The surface this binder covers on 6,7-dimethyl-8-ribityllumazine synthase from Caulochytrium protostelioides takes in two helices, a strand and the N-terminal tail, mixing hydrophobic side chains with charged ones and exposed backbone. Every structure and effect on binding here is computed, a model's judgment of the interface rather than a measurement.

Target sequence: MTYIPGAIAEAKSSVLDRIPKDTPIHIVRTRWNPEIVNALVSGCRAQLEKRGMTHVVETTVSGCFELPYAAKIAIEKKAAAVVAIGVLIKGSTPHFDYIADATTHGLMKVQLTAGAPVIFGVLTCNTKDQAEARAGIAPDSHNHGTDWADAALEQIALRY

Starting binder, 63 residues: GLTDNQELFRLFINHDGYFFNKFALAVRQKGLVDVTDAQYDQLVKEFLEKVRQDPRYAKFLNQ

In silico complex, binder last:
């Protein structure tokens, strides 16, 4: 998948300054594909820290199918936003497509109904190399976790 | 089945999380919470109209 300029959240620094620094931001992340997921989570956390956020809560679930419920629970625990992070790499089985669709639809439902933003940080890739490039592991590659942090802050900032 | 708009939207959001997050931001900017199915259908229609007009995404639709 080609990185599209302008895919990064467009929130400006002056808008983000209105967010209280102790605003609780939750990351719900999968256990599977730990090298790639850990890199994405690290990028997201680093960007939130760069923006001055001091209250990040991380929850681990087994796989992407579990992300929508975990996001709902995080919001019930007063998360101001949730970043849902996972990686699906297409194998030879049809379950990849079912899991990707179920995860995407489930997270959209939570986003539309639960009263706080849910940021979609699930990679659906054909190869491990593609996922690694999007996690910033490959040379000169961009860590998409940083974009998801900014996307979360942009949506939180709408409250202020 | 699904409407043409719903099928196209699914292709967009499955292609890249950017489309999911852009759509979600637009919903949030309208101040909407607990979106109904009818509201969702209209929001998808409006989003696709904007995407069709954006040069960065128009080539995706034409491929």
């Amino acid at each position: 998948m080609t990185y599209i300029p302008g895919a990064i959240a467009e929130a400006k620094s002056s808008v983000l300054d209105r967010i209280p620094k102790d605003t609780p931001i939750h990351i719900v992340r999968t256990r599977w594909n730990p090298e790639i997921v850990n890199a994405l989570v690290s990028g997201c956390r680093a960007q939130l820290e760069k923006r001055g956020m001091t209250h990040v809560v991380e929850t681990t679930v087994s796989g992407c199918f579990e992300l929508p419920y975990a996001a709902k629970i995080a919001i019930e625990k007063k998360a101001a936003a949730v970043v849902a992070i996972g990686v699906l790499i297409k194998g030879s089985t049809p379950h990849f497509d079912y899991i990707a669709d179920a995860t995407t639809h489930g997270l959209m439902k939570v986003q539309l109904t639960a009263g706080a933003p849910v940021i979609f940080g699930v990679l659906t890739c054909n190869t491990k190399d593609q996922a690694e490039a999007r996690a910033g592991i490959a040379p000169d590659s961009h860590n998409h976790g940083t974009d998801w942090a900014d996307a979360a802050l942009e949506q939180i900032a709408l409250r202020y | 089945g699904l409407t043409d708009n719903q099928e196209l939207f699914r292709l967009f959001i499955n292609h890249d999380g950017y489309f999911f997050n852009k759509f979600a931001l637009a919903v949030r900017q309208k101040g909407l919470v607990d979106v109904t199915d009818a509201q969702y259908d209209q929001l998808v229609k409006e989003f696709l109209e904007k995407v069709r007009q954006d040069p960065r995404y128009a080539k995706f639709l034409n491929q």

The binder's second helix sets F20 against target T104, L107, M108 and F120, and L25 against target E154 and Q155. Its first helix also reaches M108. All mutations are in the binder, and each design is compared with the parent sequence, the best one so far.

Does F9H make the binder–target association less stable?

Prediction: No, it becomes much more stable, and F9H enters the parent sequence. In the first helix, the phenylalanine lies against target M108, whereas the histidine meets target H105. Binder F12 takes over at M108, although binder R10 loses its salt bridge to target D101. A smaller, polar ring plausibly suits the neighbourhood of D101 and H105 better.

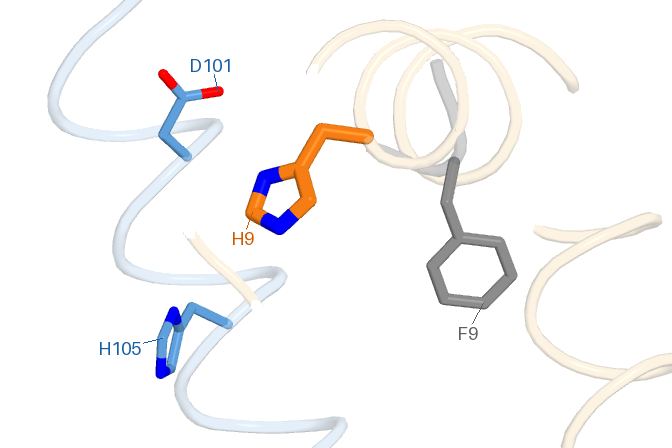
F9H near target D101 and H105, with the old side chain gray, the new one orange and target residues blue. Each close-up shows one of several predicted models, with close polar atoms joined by dashes; only those that persist from model to model count as bonds in the text.

Is D34N an upgrade?

Prediction: No, more of a sidegrade, and it is not kept. Both versions of this loop residue hydrogen-bond to target L112 backbone to backbone, which probably explains why removing the charge matters so little.

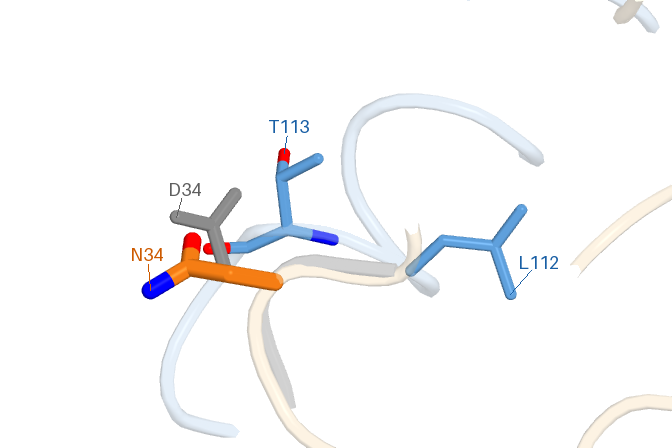
D34N beside target L112 and T113.

Is binding preserved in the F12L, N14E, L25E variant?

Prediction: No, it is greatly reduced, and the model cannot place the binder reliably. In the parent, F12 touches target M108, N14 only grazes the target, and L25 rests against target E154, Q155 and L158. A glutamate beside E154 could be repelled, though the other mutations may contribute.

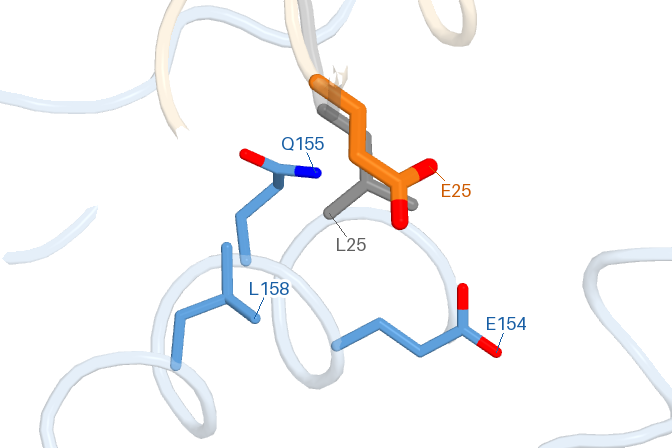
L25E with target E154, Q155 and L158.

Do H9M, N21F and L25T make the association less stable?

Prediction: Yes, stability falls. M9 still reaches target H105. F21, however, gives up the asparagine's hydrogen bond to the backbone of target F120 and lies against target I8, A9, A151, E154 and Q155. T25 trades the leucine's packing for a hydrogen bond to Q155. The new contacts apparently do not repay the old.

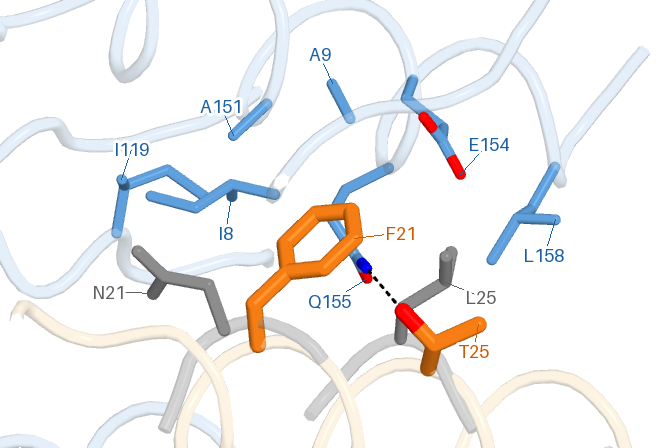
N21F and L25T among target I8, A9, I119, A151, E154, Q155 and L158.

Is the combination of K22Q, A24G and D34N an upgrade?

Prediction: Yes, an upgrade, and all three join the parent sequence. Position 22 has no lasting contact either way, and G24 only skims target Q111, which the alanine packed against. Binder N21 gains a backbone hydrogen bond to target Q155, and binder R28 reaches target G115. Glycine may let the second helix settle differently. Since D34N alone is neutral, the gain probably involves one or both of the others.

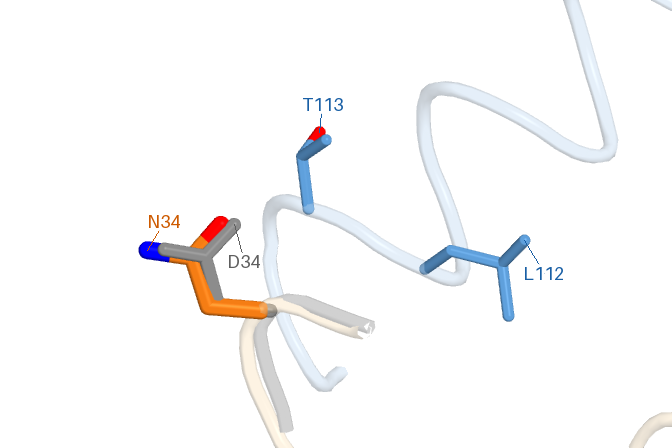
D34N next to target L112 and T113.

Is binding preserved with F12I, D16W, F20M and N21V?

Prediction: No, it drops sharply, leaving no dependable bound structure. In the parent, loop residue D16 forms a salt bridge with target R134, N21 bonds to the backbone of target F120, and F12 and F20 cover target T104 and M108. The replacements supply neither those polar side chains nor those rings, and the losses cannot be separated.

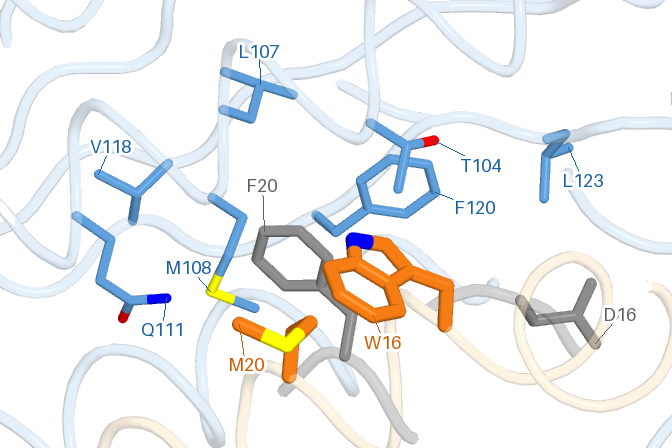
D16W and F20M with target T104, L107, M108, F120 and L123.

Do F12L, H15F and L25D make the association less stable?

Prediction: Yes, much less stable, with the binder's placement uncertain. The mutations alter the parent's contacts with target M108, I4 and L158, respectively. An acid at position 25 again risks repulsion from target E154, but F12L also recurs and could equally be responsible.

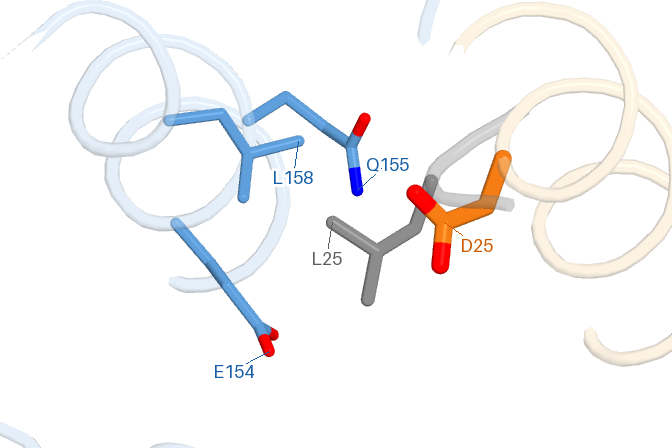
L25D with target E154, Q155 and L158.

Do H9K, N14Q and Y57K amount to an upgrade?

Prediction: No, a sidegrade, so the parent stays. H9, which in this parent hydrogen-bonds to target D101, gives way to a lysine that forms a salt bridge there and still touches target H105. This suggests that either polar partner can serve D101. Q14 remains marginal, and K57 loses the tyrosine's contact with target I4 at no evident net cost.

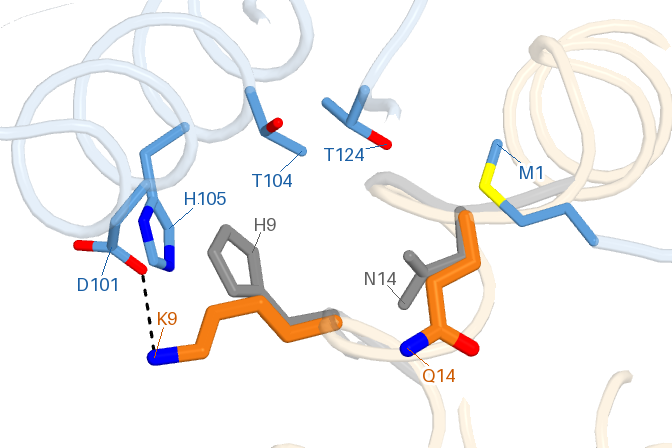
H9K and N14Q near target M1, D101, T104, H105 and T124.

Is binding preserved in the H9V, I13L, F20Y, R28A variant?

Prediction: No, it is far weaker, and no trustworthy complex emerges. Valine cannot copy the hydrogen bond from H9 to target D101, nor alanine the one from R28 to the backbone of target A116. Leucine reshapes the contact with target T104 and T124, while tyrosine brings a hydroxyl to the largely hydrophobic site of F20. Any of these could hurt.

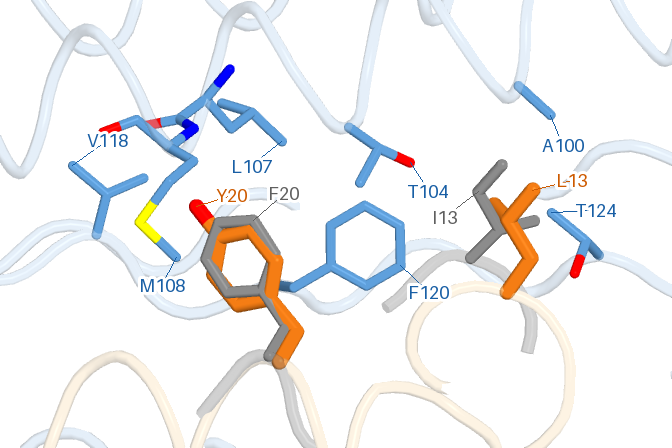
F20Y and I13L among target A100, T104, L107, M108, F120 and T124.

Does R56K make the association less stable?

Prediction: Yes, it becomes less stable. Neither residue at this loop position holds a contact with the target. Binder R28 loses its packing against target A116, but the contacts do not explain how so conservative a swap has this effect.

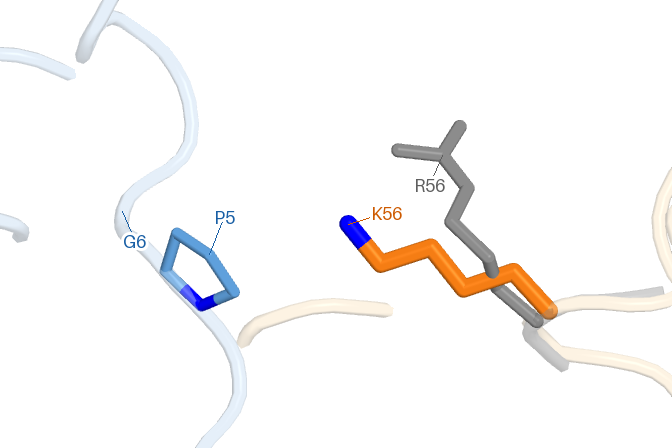
R56K with target P5 and G6.

Is the N14S, D16A, G17V design an upgrade?

Prediction: No, a large downgrade. Positions 14 and 17 are marginal before and after. A16, though, loses the aspartate's salt bridge to target R134 and its contacts with target L123, H144 and W148. The binder shifts, and its H9 leaves target T104 and H105. Losing the aspartate is a plausible cause, though valine may also strain a loop that had glycine.

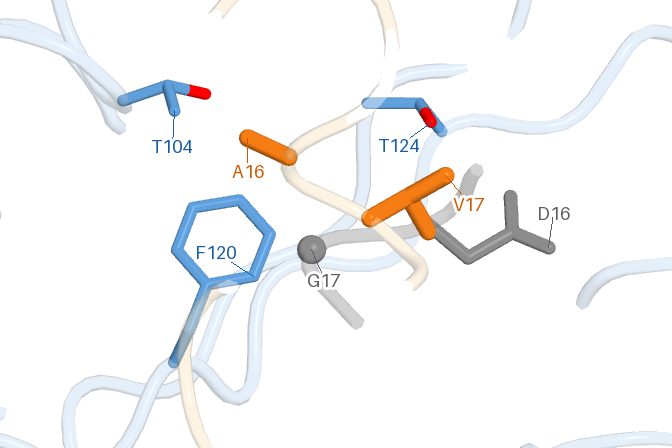
D16A and G17V near target T104, F120 and T124.

Is binding preserved with I13M, H15R and V33D?

Prediction: No, it is reduced. M13 keeps touching target A100 and T104 but loses the isoleucine's backbone hydrogen bond to target T124. R15 lets go of target I4, and D33 only brushes target G115, where the valine sat. Neighbouring binder N34 loses its backbone bond to target L112, so the cost may be spread across the interface.

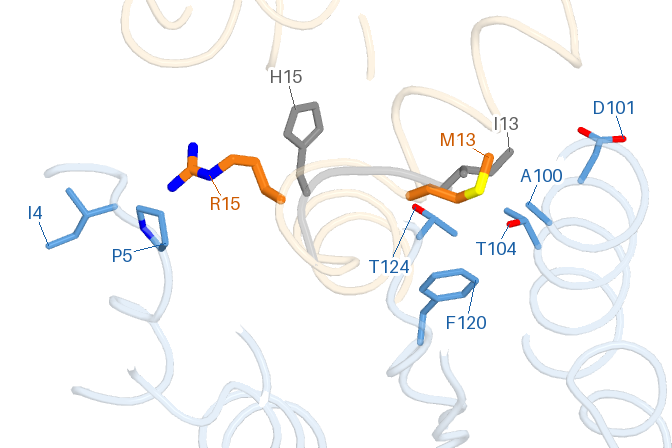
I13M and H15R near target I4, A100, T104, F120 and T124.

Does L43A make the association less stable?

Prediction: Yes, stability declines. This third-helix position has no persistent target contact in either form, yet binder R28 slips off target G115. The leucine may support the binder's own fold, which alanine would leave less well filled.

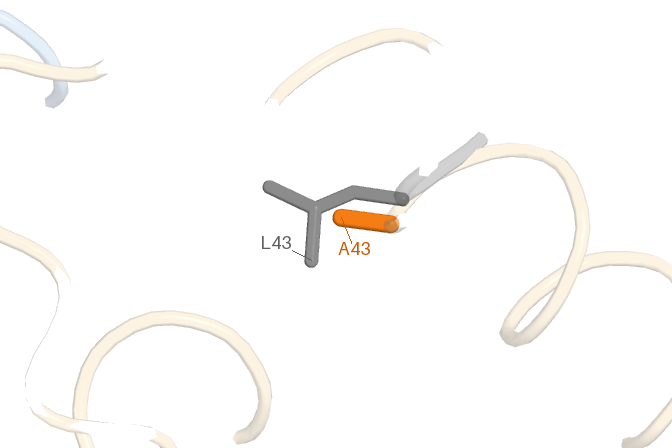
L43A, with no target residue close enough to draw.

Are T3S, Q6E, E7L and L8A together an upgrade?

Prediction: Yes, an upgrade, and the parent sequence adopts all four. None of these positions, in or just before the first helix, keeps a target contact before or after. Elsewhere, binder N14 gains a hydrogen bond to target T124 and binder Y40 meets target M108, while binder F12 leaves target T104. The benefit seems indirect and cannot be assigned to one mutation.

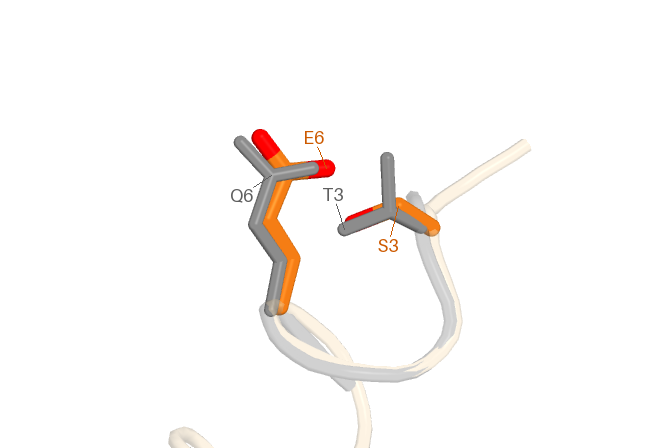
T3S and Q6E, with no target residue close enough to draw.

Is binding preserved in the H9Y, D16I, N21K variant?

Prediction: No, it falls steeply, and the model finds no convincing way to seat the binder. In the parent, H9 hydrogen-bonds to target D101 and H105, D16 engages target R134 and H144, and N21 bonds to the backbone of target F120. Isoleucine cannot form the salt bridge, and the larger tyrosine and longer lysine may not reproduce the other bonds.

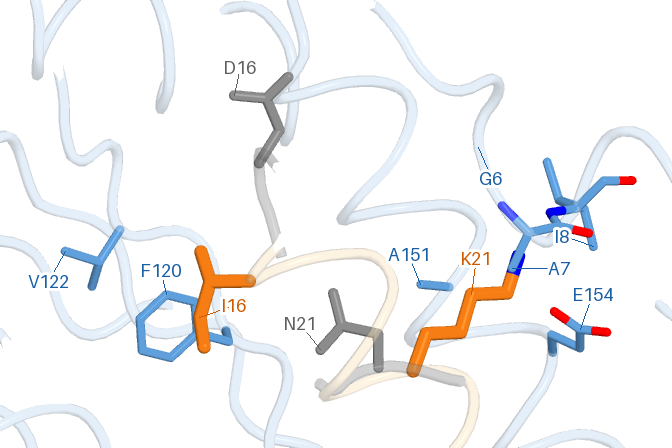
D16I and N21K with target A7, I8, F120, V122, A151 and E154.

Do F23Y, L32R and F60Y make the association less stable?

Prediction: Yes, far less stable. Y23 stays against target M108 and position 32 remains peripheral, but Y60 loses the phenylalanine's hold on target T2 and I4. Binder H9 and I13 also lose packing against target D101. Added polarity may unsettle hydrophobic packing, although the contacts only partly explain so large a drop.

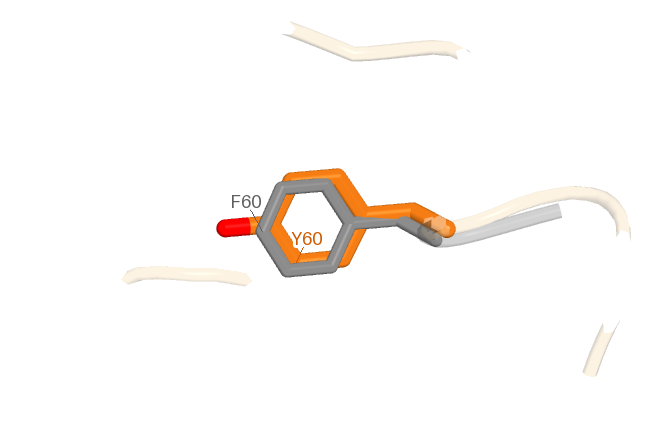
F60Y, with no target residue close enough to draw.

Is the D16V, Q22L, R28F design an upgrade?

Prediction: No, a severe downgrade, with no reliable binding arrangement. The parent's Q22 merely grazes target A7, but its D16 pairs with target R134, and its R28 hydrogen-bonds to target Q111 and the backbone of G115. Valine and phenylalanine side chains cannot make these bonds, which likely accounts for much of the loss.

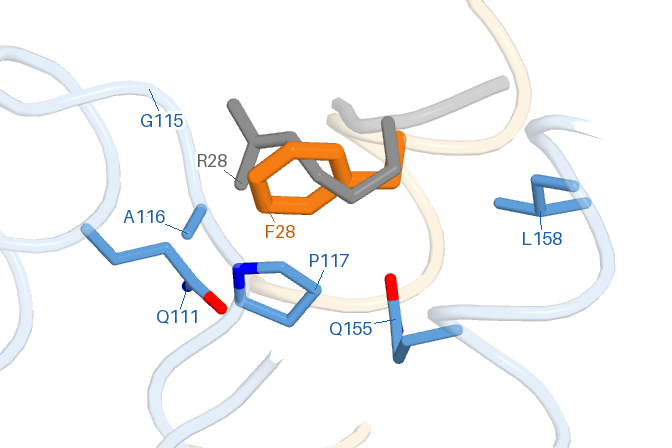
R28F among target Q111, G115, A116, P117, Q155 and L158.

The best design carries T3S, Q6E, E7L, L8A, F9H, K22Q, A24G and D34N. It has a confidently modelled interface and is predicted to bind far better than the starting binder.

Final sequence: GLSDNELAHRLFINHDGYFFNQFGLAVRQKGLVNVTDAQYDQLVKEFLEKVRQDPRYAKFLNQ

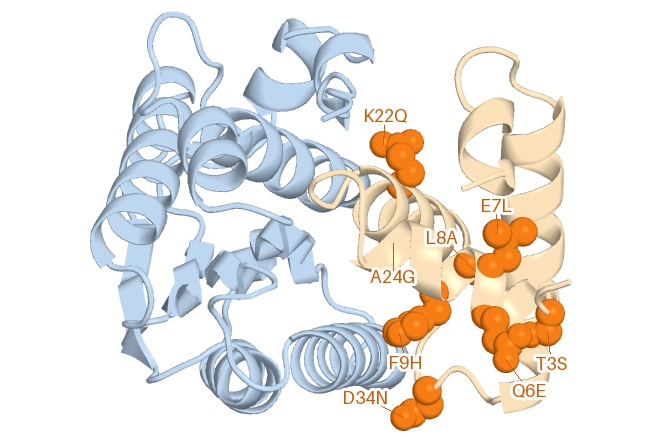
The final complex, target pale blue and binder pale orange, with side chains that differ from the start as orange spheres.

For this target, the predictions favor a hydrophobic centre ringed by well-matched polar groups. Binder F12, F20, F23, V27 and Y40 cover the target helix around M108 and L112, I13 meets target T104, L25 reaches target L158, and F60 holds the target's tail. Around them, the favored binder residues are histidine, or perhaps lysine, at 9 for target D101 and H105, aspartate at 16 for target R134, asparagine at 21 for the backbone of target F120, and arginine at 28 for target Q111 and G115. Binder position 34 binds through its backbone and accepts aspartate or asparagine.

The predictions argue against hydrophobic replacements at binder positions 16, 21 and 28, acids at 25, and swapping out the phenylalanines at 12, 20 and 60, although all of these appear only alongside other mutations. They also favor keeping binder L43 and R56, whose replacement weakens modelled binding even without a lasting target contact.